Nanobody variants against the toxin CcdB

The surface of CcdB covered by this nanobody centred on an exposed loop carrying charged, small and aromatic side chains. Beside it lay largely nonpolar residues from neighbouring strands and a histidine on a helix.

Target sequence: MQFTVYEYRRESAYTMFVDVQSDIVETPERRMVIPLVEARHFSAKVSPALFPVIQVSGIDYRLLTTELASVNSRFFGEVLGDASPDAEAIKNALNLMFWGV

Starting nanobody: QVQLVESGGGLVQAGGSLRLSCAASGRTSSIGLMGWFRQAPGKEREFVAVVRIIQDSTDYAHSVKGRFTISRDNAKNTVYLQMNSLKPEDTAVYYCAVELPGGALTGDYYWGQGTQVTVSS

Structure prediction before any mutation:
Amino acid sequence: MQFTVYEYRRESAYTMFVDVQSDIVETPERRMVIPLVEARHFSAKVSPALFPVIQVSGIDYRLLTTELASVNSRFFGEVLGDASPDAEAIKNALNLMFWGV
Amino acid sequence: QVQLVESGGGLVQAGGSLRLSCAASGRTSSIGLMGWFRQAPGKEREFVAVVRIIQDSTDYAHSVKGRFTISRDNAKNTVYLQMNSLKPEDTAVYYCAVELPGGALTGDYYWGQGTQVTVSS
């Protein structure tokens, strides 16, 4: 579901991601996601517009927008939160990444 | 384009210790995870221990927690697995694994060739 935060169900550098794919766009067995890492692990040197801080269940995460990828649905784990309050920031980061605006 | 070389496997008595090492070479500049998996005969490859580079964190399989310790040397792109209090059920081929950013969300690891660990009772 778009803007839902999920556990990444495998042993990986990333433990969670946000689904950013529109719910009306149906694709077989894969969805487009962006990984999240707690903001405390990143310096203020990263571009805040391209890599916004989003809040999930009261914790600040850095959206690693350039790590956008297709992930198989079998790796979608437990729902960890809702990023829809930050939907505008996420959309702006994607627009910046793809169109520079 | 990442080459992984494991060492340190062998035959050891139950209760003994071994230290595995894995050196990564090639295109290593953006490795996000290094770790160890193992495969016993007739079983699927299973997670043992990982270190996450960005988050500076480690995770262990429940079966090895408290007995195994993973560590790394970033200057050498090398990860170590200290295995203490070894049991016969730890007998397996141990594989080094690394994850690059492009593989992290596709589910792909780069694998070493494996090193045999045999624990006799």

Numbering runs sequentially along each chain, not by an antibody scheme. All structures and binding outcomes here were predicted by computation, and none was measured.

The target loop ran from Tyr8 to Thr15. The binder's CDR2 met it with Arg52, which formed a salt bridge to target Glu11, while CDR3 reached both the loop and the strands. Each variant was built on the best design so far, the current lead, and compared with it.

Variant 1. Leu33→Asn replaced a CDR1 residue that packed against target Ser12 and Ala13. The variant ranked far worse, and no reliable pose emerged. Asparagine is close to leucine in size but polar, so it probably made a poor cover for these small residues.

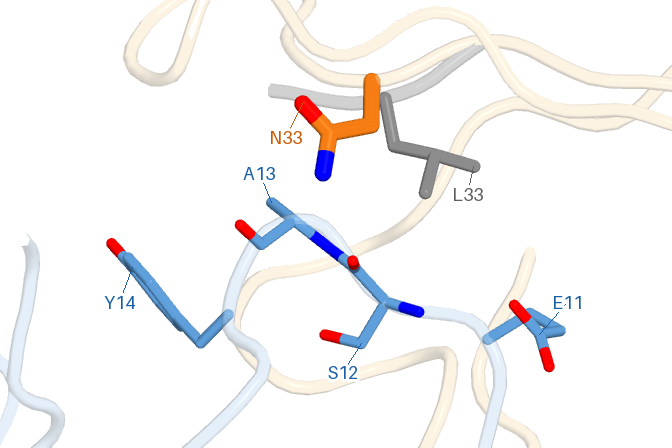
Leu33→Asn laid onto the earlier pose near target Glu11 to Tyr14, with the old side chain gray, the new one orange and target residues blue. Dashes in these pictures mark polar contacts in a single prediction; the text goes by what most predictions agree on, which may be fewer bonds.

Variant 2. Leu33→Tyr was paired with Glu99→Tyr in CDR3. Leu33 lay against target Ser12 and Ala13, while Glu99 formed a salt bridge with target Arg10 and hydrogen bonds to Ser12 and the Ala13 backbone. Predicted affinity decreased sharply, with no dependable pose. Added bulk or the missing charge could have been responsible.

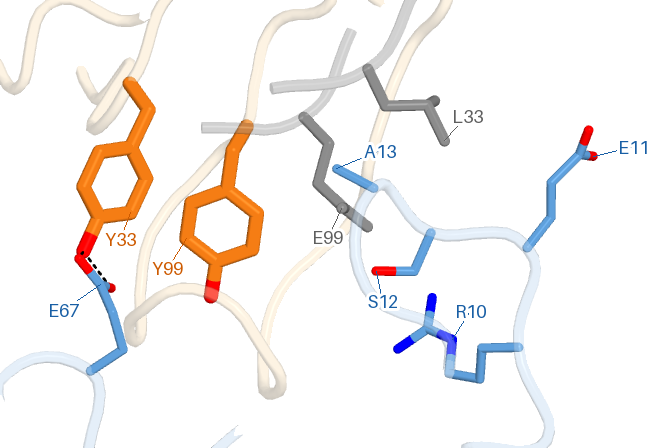
Leu33→Tyr and Glu99→Tyr near target Arg10 to Ala13 and Glu67.

Variant 3. Gln55→Ile changed a CDR2 residue that hydrogen-bonded to the target's Ala13 backbone and rested on its His41. The calculation strongly disfavored the swap and could not place the binder with confidence. Isoleucine's side chain cannot form hydrogen bonds, which suggested that the glutamine's polar tip mattered.

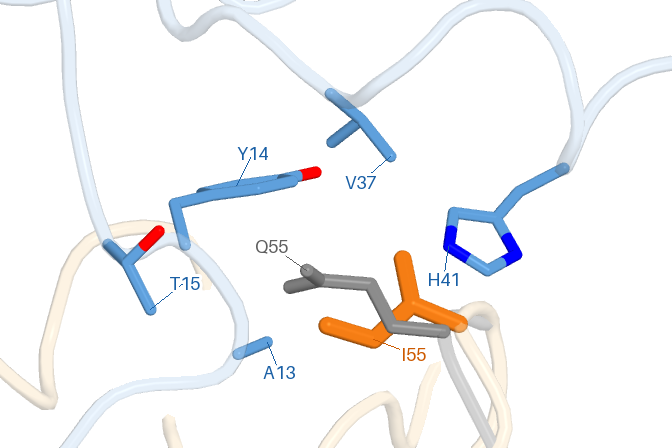
Gln55→Ile laid onto the earlier pose near target Ala13, Val37 and His41.

Variant 4. Pro101→Tyr altered a CDR3 residue that only grazed target Glu67. Predicted affinity increased, and this variant became the current lead. The tyrosine packed against target Ala13 and Tyr14, probably covering nonpolar surface that proline could not reach. Removing proline may also have let the loop relax.

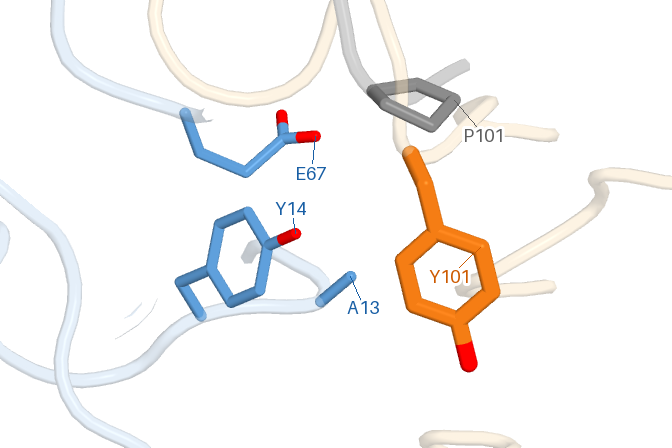
Pro101→Tyr near target Ala13, Tyr14 and Glu67.

Variant 5. Gly32→Tyr put a large ring into CDR1 where the glycine had just brushed target Ala13. This ranked much worse, and the complex had no trustworthy pose. There may have been no room for the ring, or CDR1 may have needed glycine's backbone freedom.

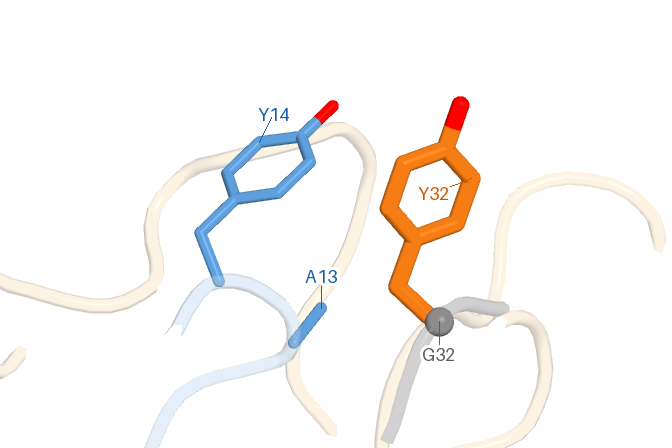
Gly32→Tyr laid onto the earlier pose near target Ala13 and Tyr14.

Variant 6. Leu33→Phe came with Gly107→Lys in CDR3. The leucine sat on target Ser12 and Ala13, and the glycine lightly touched target Tyr8 and Arg10. The pair was disfavored by the calculation. Phe33 extended its packing to target Glu11, and the Lys107 backbone hydrogen-bonded to target Arg10, but binder Ala104 lost its backbone hydrogen bond to target Tyr8. That loss, or a positive charge near the arginine, may have outweighed the additions.

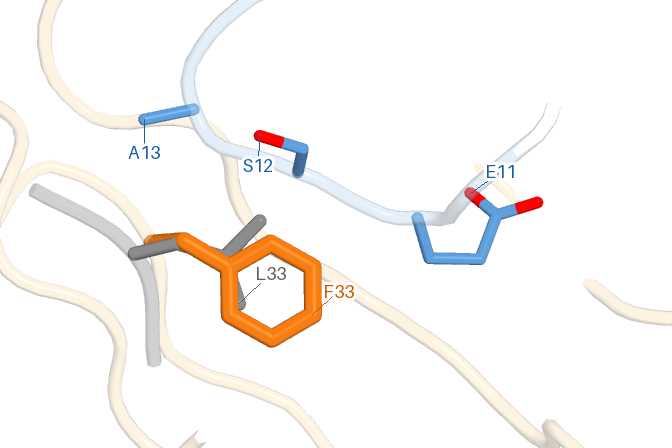
Leu33→Phe near target Glu11, Ser12 and Ala13.

Variant 7. Ser57→Thr added a methyl group to a CDR2 residue with no lasting target contact. The ranking was essentially unchanged, and the current lead stayed. Threonine also remained clear of the target, as might be expected of a mild swap outside the interface.

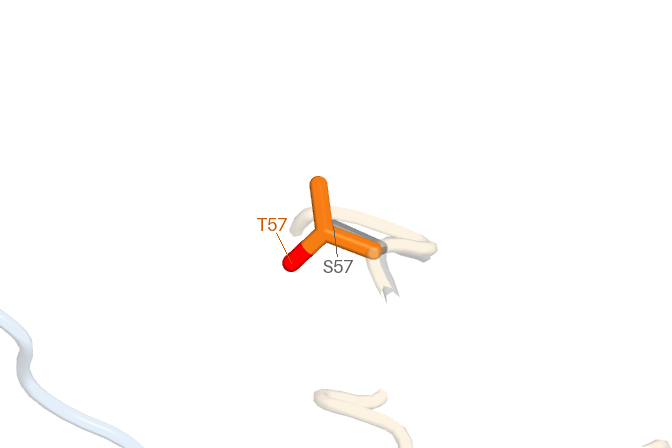
Ser57→Thr, with no target residue near enough to draw.

Variant 8. Asp108→Glu lengthened an acidic CDR3 residue that skimmed target Arg10. Predicted affinity stayed about level, and the swap was not kept. Glutamate made the same faint contact, so its extra reach did not produce a salt bridge.

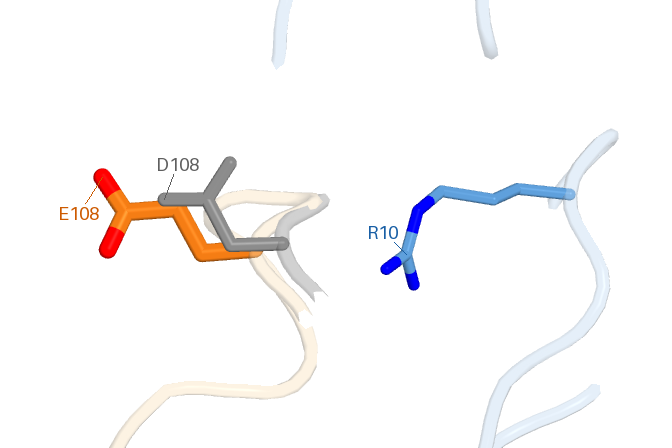
Asp108→Glu near target Arg10.

Variant 9. Leu33→Ile was combined with Asp59→Tyr in CDR2. Leu33 covered target Ser12 and Ala13, and Asp59 sat near the like charge of target Glu11. The variant ranked far worse and yielded no convincing pose. Any relief of charge repulsion was apparently outweighed, perhaps by isoleucine's different branching or tyrosine's bulk.

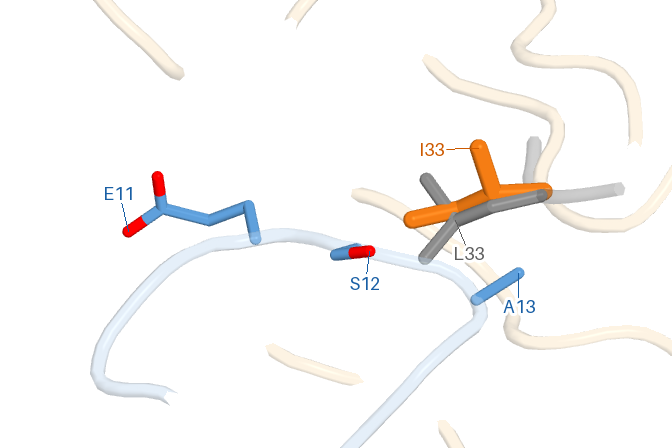
Leu33→Ile near target Glu11, Ser12 and Ala13.

Variant 10. Glu99→Tyr returned alongside Leu105→Met. Binder Glu99 bonded to target Arg10, Ser12 and Ala13, while Leu105 in CDR3 nestled among target Tyr8, Tyr14, Pro35, Ala69 and Val71. A large decrease in predicted affinity followed, and the pose was uncertain. Methionine is a fairly conservative substitute, making the loss of Glu99 the likelier cause, though neither swap was tested alone.

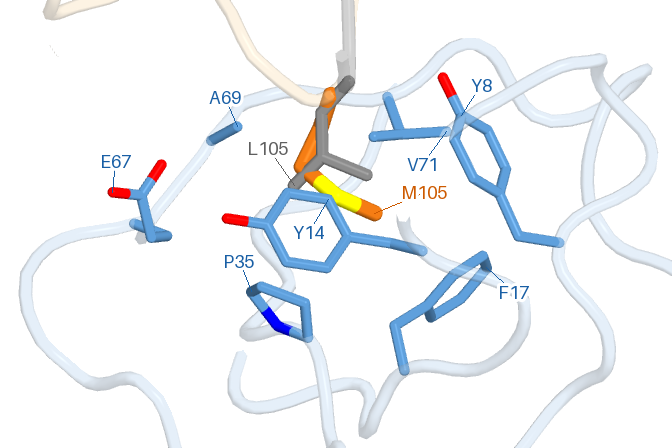
Leu105→Met among target Tyr8, Tyr14, Phe17, Pro35, Ala69 and Val71.

Variant 11. Leu105→His and Tyr109→Phe both altered CDR3. The leucine filled the nonpolar patch by target Tyr8 and Tyr14, and the tyrosine lay on target Arg10 and hydrogen-bonded to the Glu11 backbone. The calculation heavily disfavored this pair. His105 held no stable contact, Phe109 only grazed the target, and binder Ala104 lost its backbone hydrogen bonds to target Tyr8 and Arg10. Binder Ile54 moved from target His41 to Tyr14, and binder Tyr101 met target Glu67. A polar ring in the patch, the missing hydroxyl, or both probably loosened CDR3.

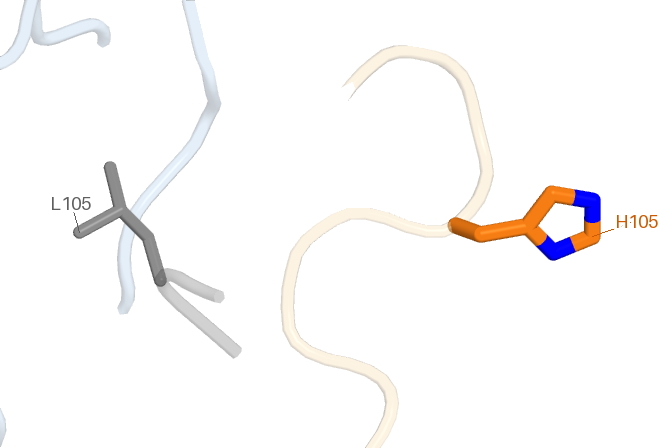
Leu105→His, with the old binder laid onto the new pose and no target residue near enough to draw.

Variant 12. Glu99→Pro was joined by Gly107→Ser. The glutamate held its salt bridge and hydrogen bonds to the target loop, while the glycine brushed target Tyr8 and Arg10. The result ranked worse, and the binder shifted. Pro99 had no persistent contact, and Ser107 scarcely reached target Arg10. Binder Leu33 left target Ser12 and Ala13, binder Phe47 traded target Glu11 for Ala13, and binder Val50 and Arg52 met target Ala13 and Tyr14, respectively. This suggested that Glu99 had helped hold the loop in register.

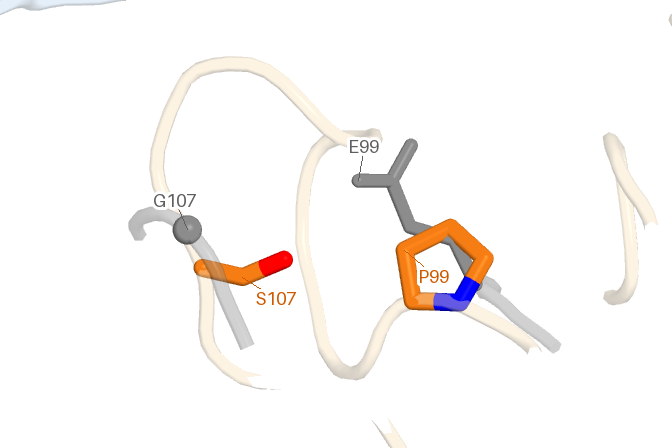
Glu99→Pro and Gly107→Ser, with the old binder laid onto the new pose and no target residue near enough to draw.

Variant 13. Tyr109→Gln removed the ring that rested on target Arg10 and the hydroxyl that bonded to the target's Glu11 backbone. Predicted affinity decreased steeply, and no credible pose was found. Glutamine can form hydrogen bonds but lacks tyrosine's reach and flat face. Together with the phenylalanine variant, this suggested that the site used both ring and hydroxyl.

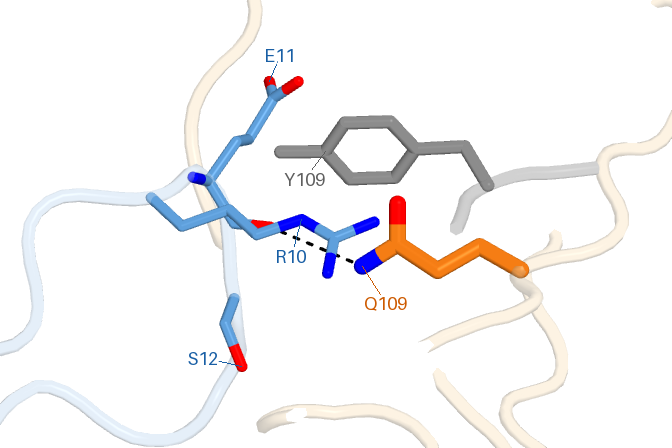
Tyr109→Gln near target Arg10, Glu11 and Ser12.

Variant 14. Glu99→Ala accompanied Gly107→Pro. Binder Glu99 engaged target Arg10, Ser12 and Ala13, and Gly107 sat at the fringe of target Tyr8 and Arg10. The combination was strongly disfavored, leaving the pose unresolved. Alanine could not replace the polar bonds, and proline may also have distorted CDR3.

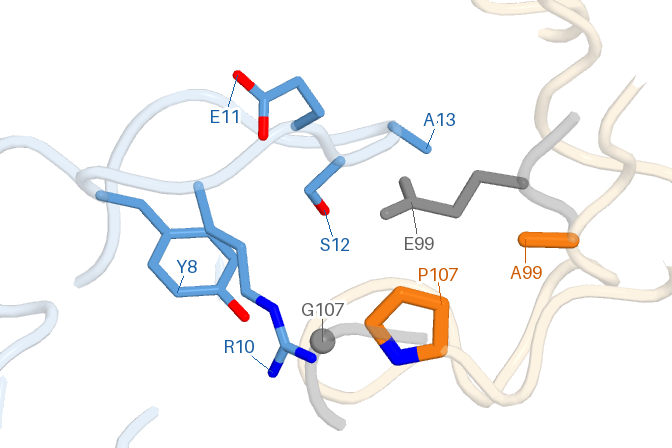
Glu99→Ala and Gly107→Pro near target Tyr8 and Arg10 to Ala13.

Variant 15. Ser57→Thr was tried again, now with Tyr101→Leu. Binder Ser57 had no regular target contact, whereas Tyr101 packed on target Ala13 and Tyr14. This variant ranked better, and both swaps entered the current lead. Thr57 stayed off the target, and Leu101 packed on target Tyr14 alone. Since Ser57→Thr had been neutral by itself, leucine was the likelier source of the gain. It may have fitted Tyr14 more neatly, though the contacts did not show why.

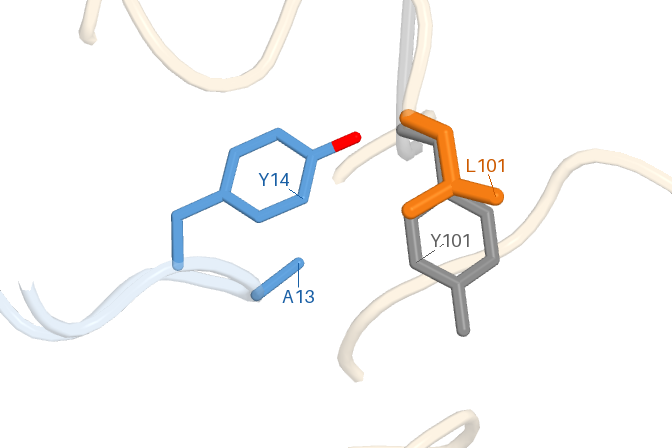
Tyr101→Leu near target Ala13 and Tyr14.

Variant 16. Glu99→Thr came with Ala104→Leu. Besides the glutamate's bonds to the target loop, this involved a CDR3 alanine that packed on target Tyr14 and hydrogen-bonded through its backbone to target Tyr8 and Arg10. The calculation ranked it far worse and gave no firm pose. Threonine is short and uncharged, and leucine may have crowded a close backbone approach.

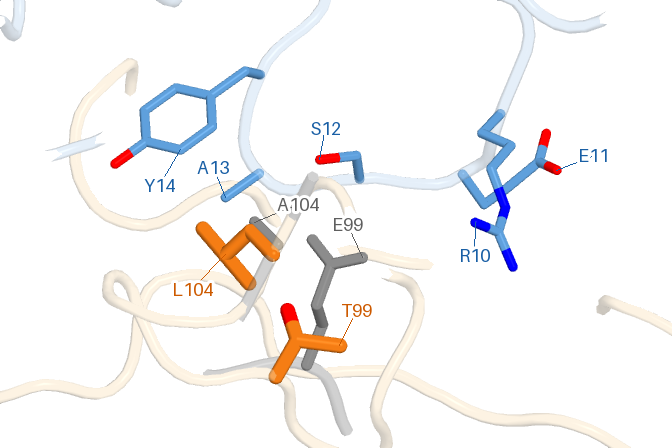
Glu99→Thr and Ala104→Leu near target Arg10 to Tyr14.

Variant 17. Gly103→Glu and Asp108→Tyr changed CDR3 residues of which the first had no consistent target contact and the second only skimmed target Arg10. Predicted affinity increased, and the pair was carried into the current lead. Glu103 remained off the target, and Tyr108 touched Arg10 just as lightly. The contacts did not explain the gain, and neither swap could be credited alone.

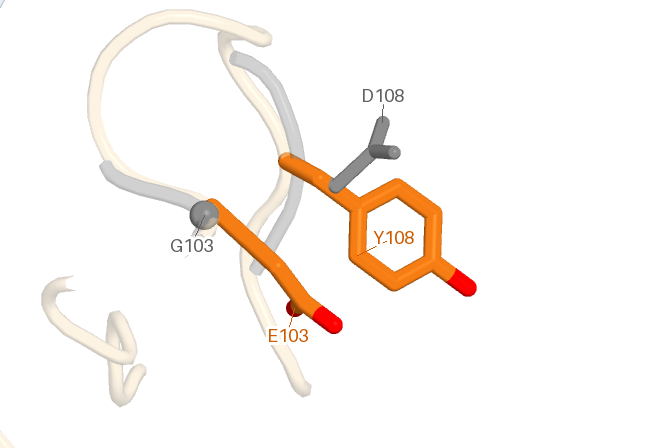
Gly103→Glu and Asp108→Tyr, with no target residue near enough to draw.

Variant 18. Ile54→Val shortened a CDR2 residue that packed against target Phe42. The swap was disfavored by the calculation. Valine made only glancing contact with target His41 and Phe42, so isoleucine's extra carbon probably supplied useful reach.

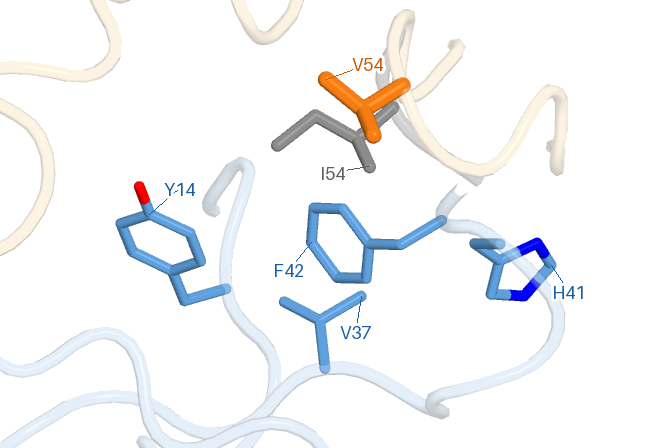
Ile54→Val near target Tyr14, Val37, His41 and Phe42.

The best design overall was variant 17, which differed from the start by Ser57→Thr, Pro101→Leu, Gly103→Glu and Asp108→Tyr. It ranked far better than the starting nanobody, and its predicted interface was moderately confident.

Final sequence: QVQLVESGGGLVQAGGSLRLSCAASGRTSSIGLMGWFRQAPGKEREFVAVVRIIQDTTDYAHSVKGRFTISRDNAKNTVYLQMNSLKPEDTAVYYCAVELLGEALTGYYYWGQGTQVTVSS

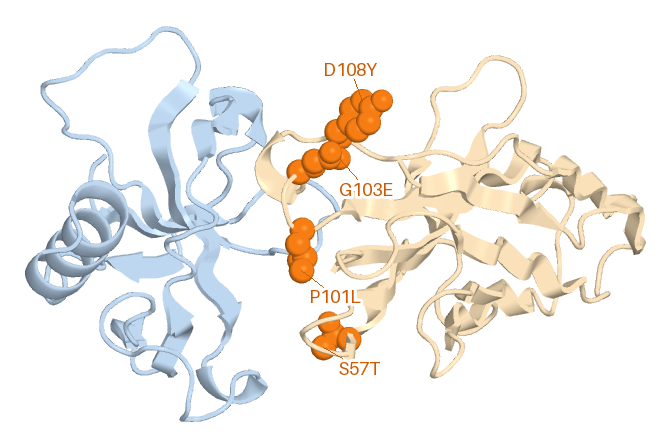
The whole final complex, with the target pale blue, the binder pale orange and side chains that differ from the start as orange spheres.

The predictions favored a binder that met the target's Arg10 to Ala13 stretch with well-placed polar groups: Glu99 against Arg10 and Ser12, Tyr109 along Arg10 and the Glu11 backbone, and Gln55 on the Ala13 backbone. Every variant lacking Glu99 ranked lower, although each carried a second swap. Binder Arg52 paired with target Glu11 but was never varied.

Around those bonds, the calculation preferred nonpolar side chains of suitable size: Leu33 over target Ser12 and Ala13, Leu101 on target Tyr14, and Ile54 reaching target Phe42. Binder Leu105 filled the patch formed by target Tyr8, Tyr14, Pro35, Ala69 and Val71, and Ala104 brought its backbone up to target Tyr8 and Arg10. Those two positions were changed only in paired swaps, so their requirements were less certain.

The predictions argued against bulk at binder position 32, polarity at 33, a shorter side chain at 54, and any loss of the polar bonds at 55, 99 or 109. The gains came from swaps at the edge of the interface that left its core intact.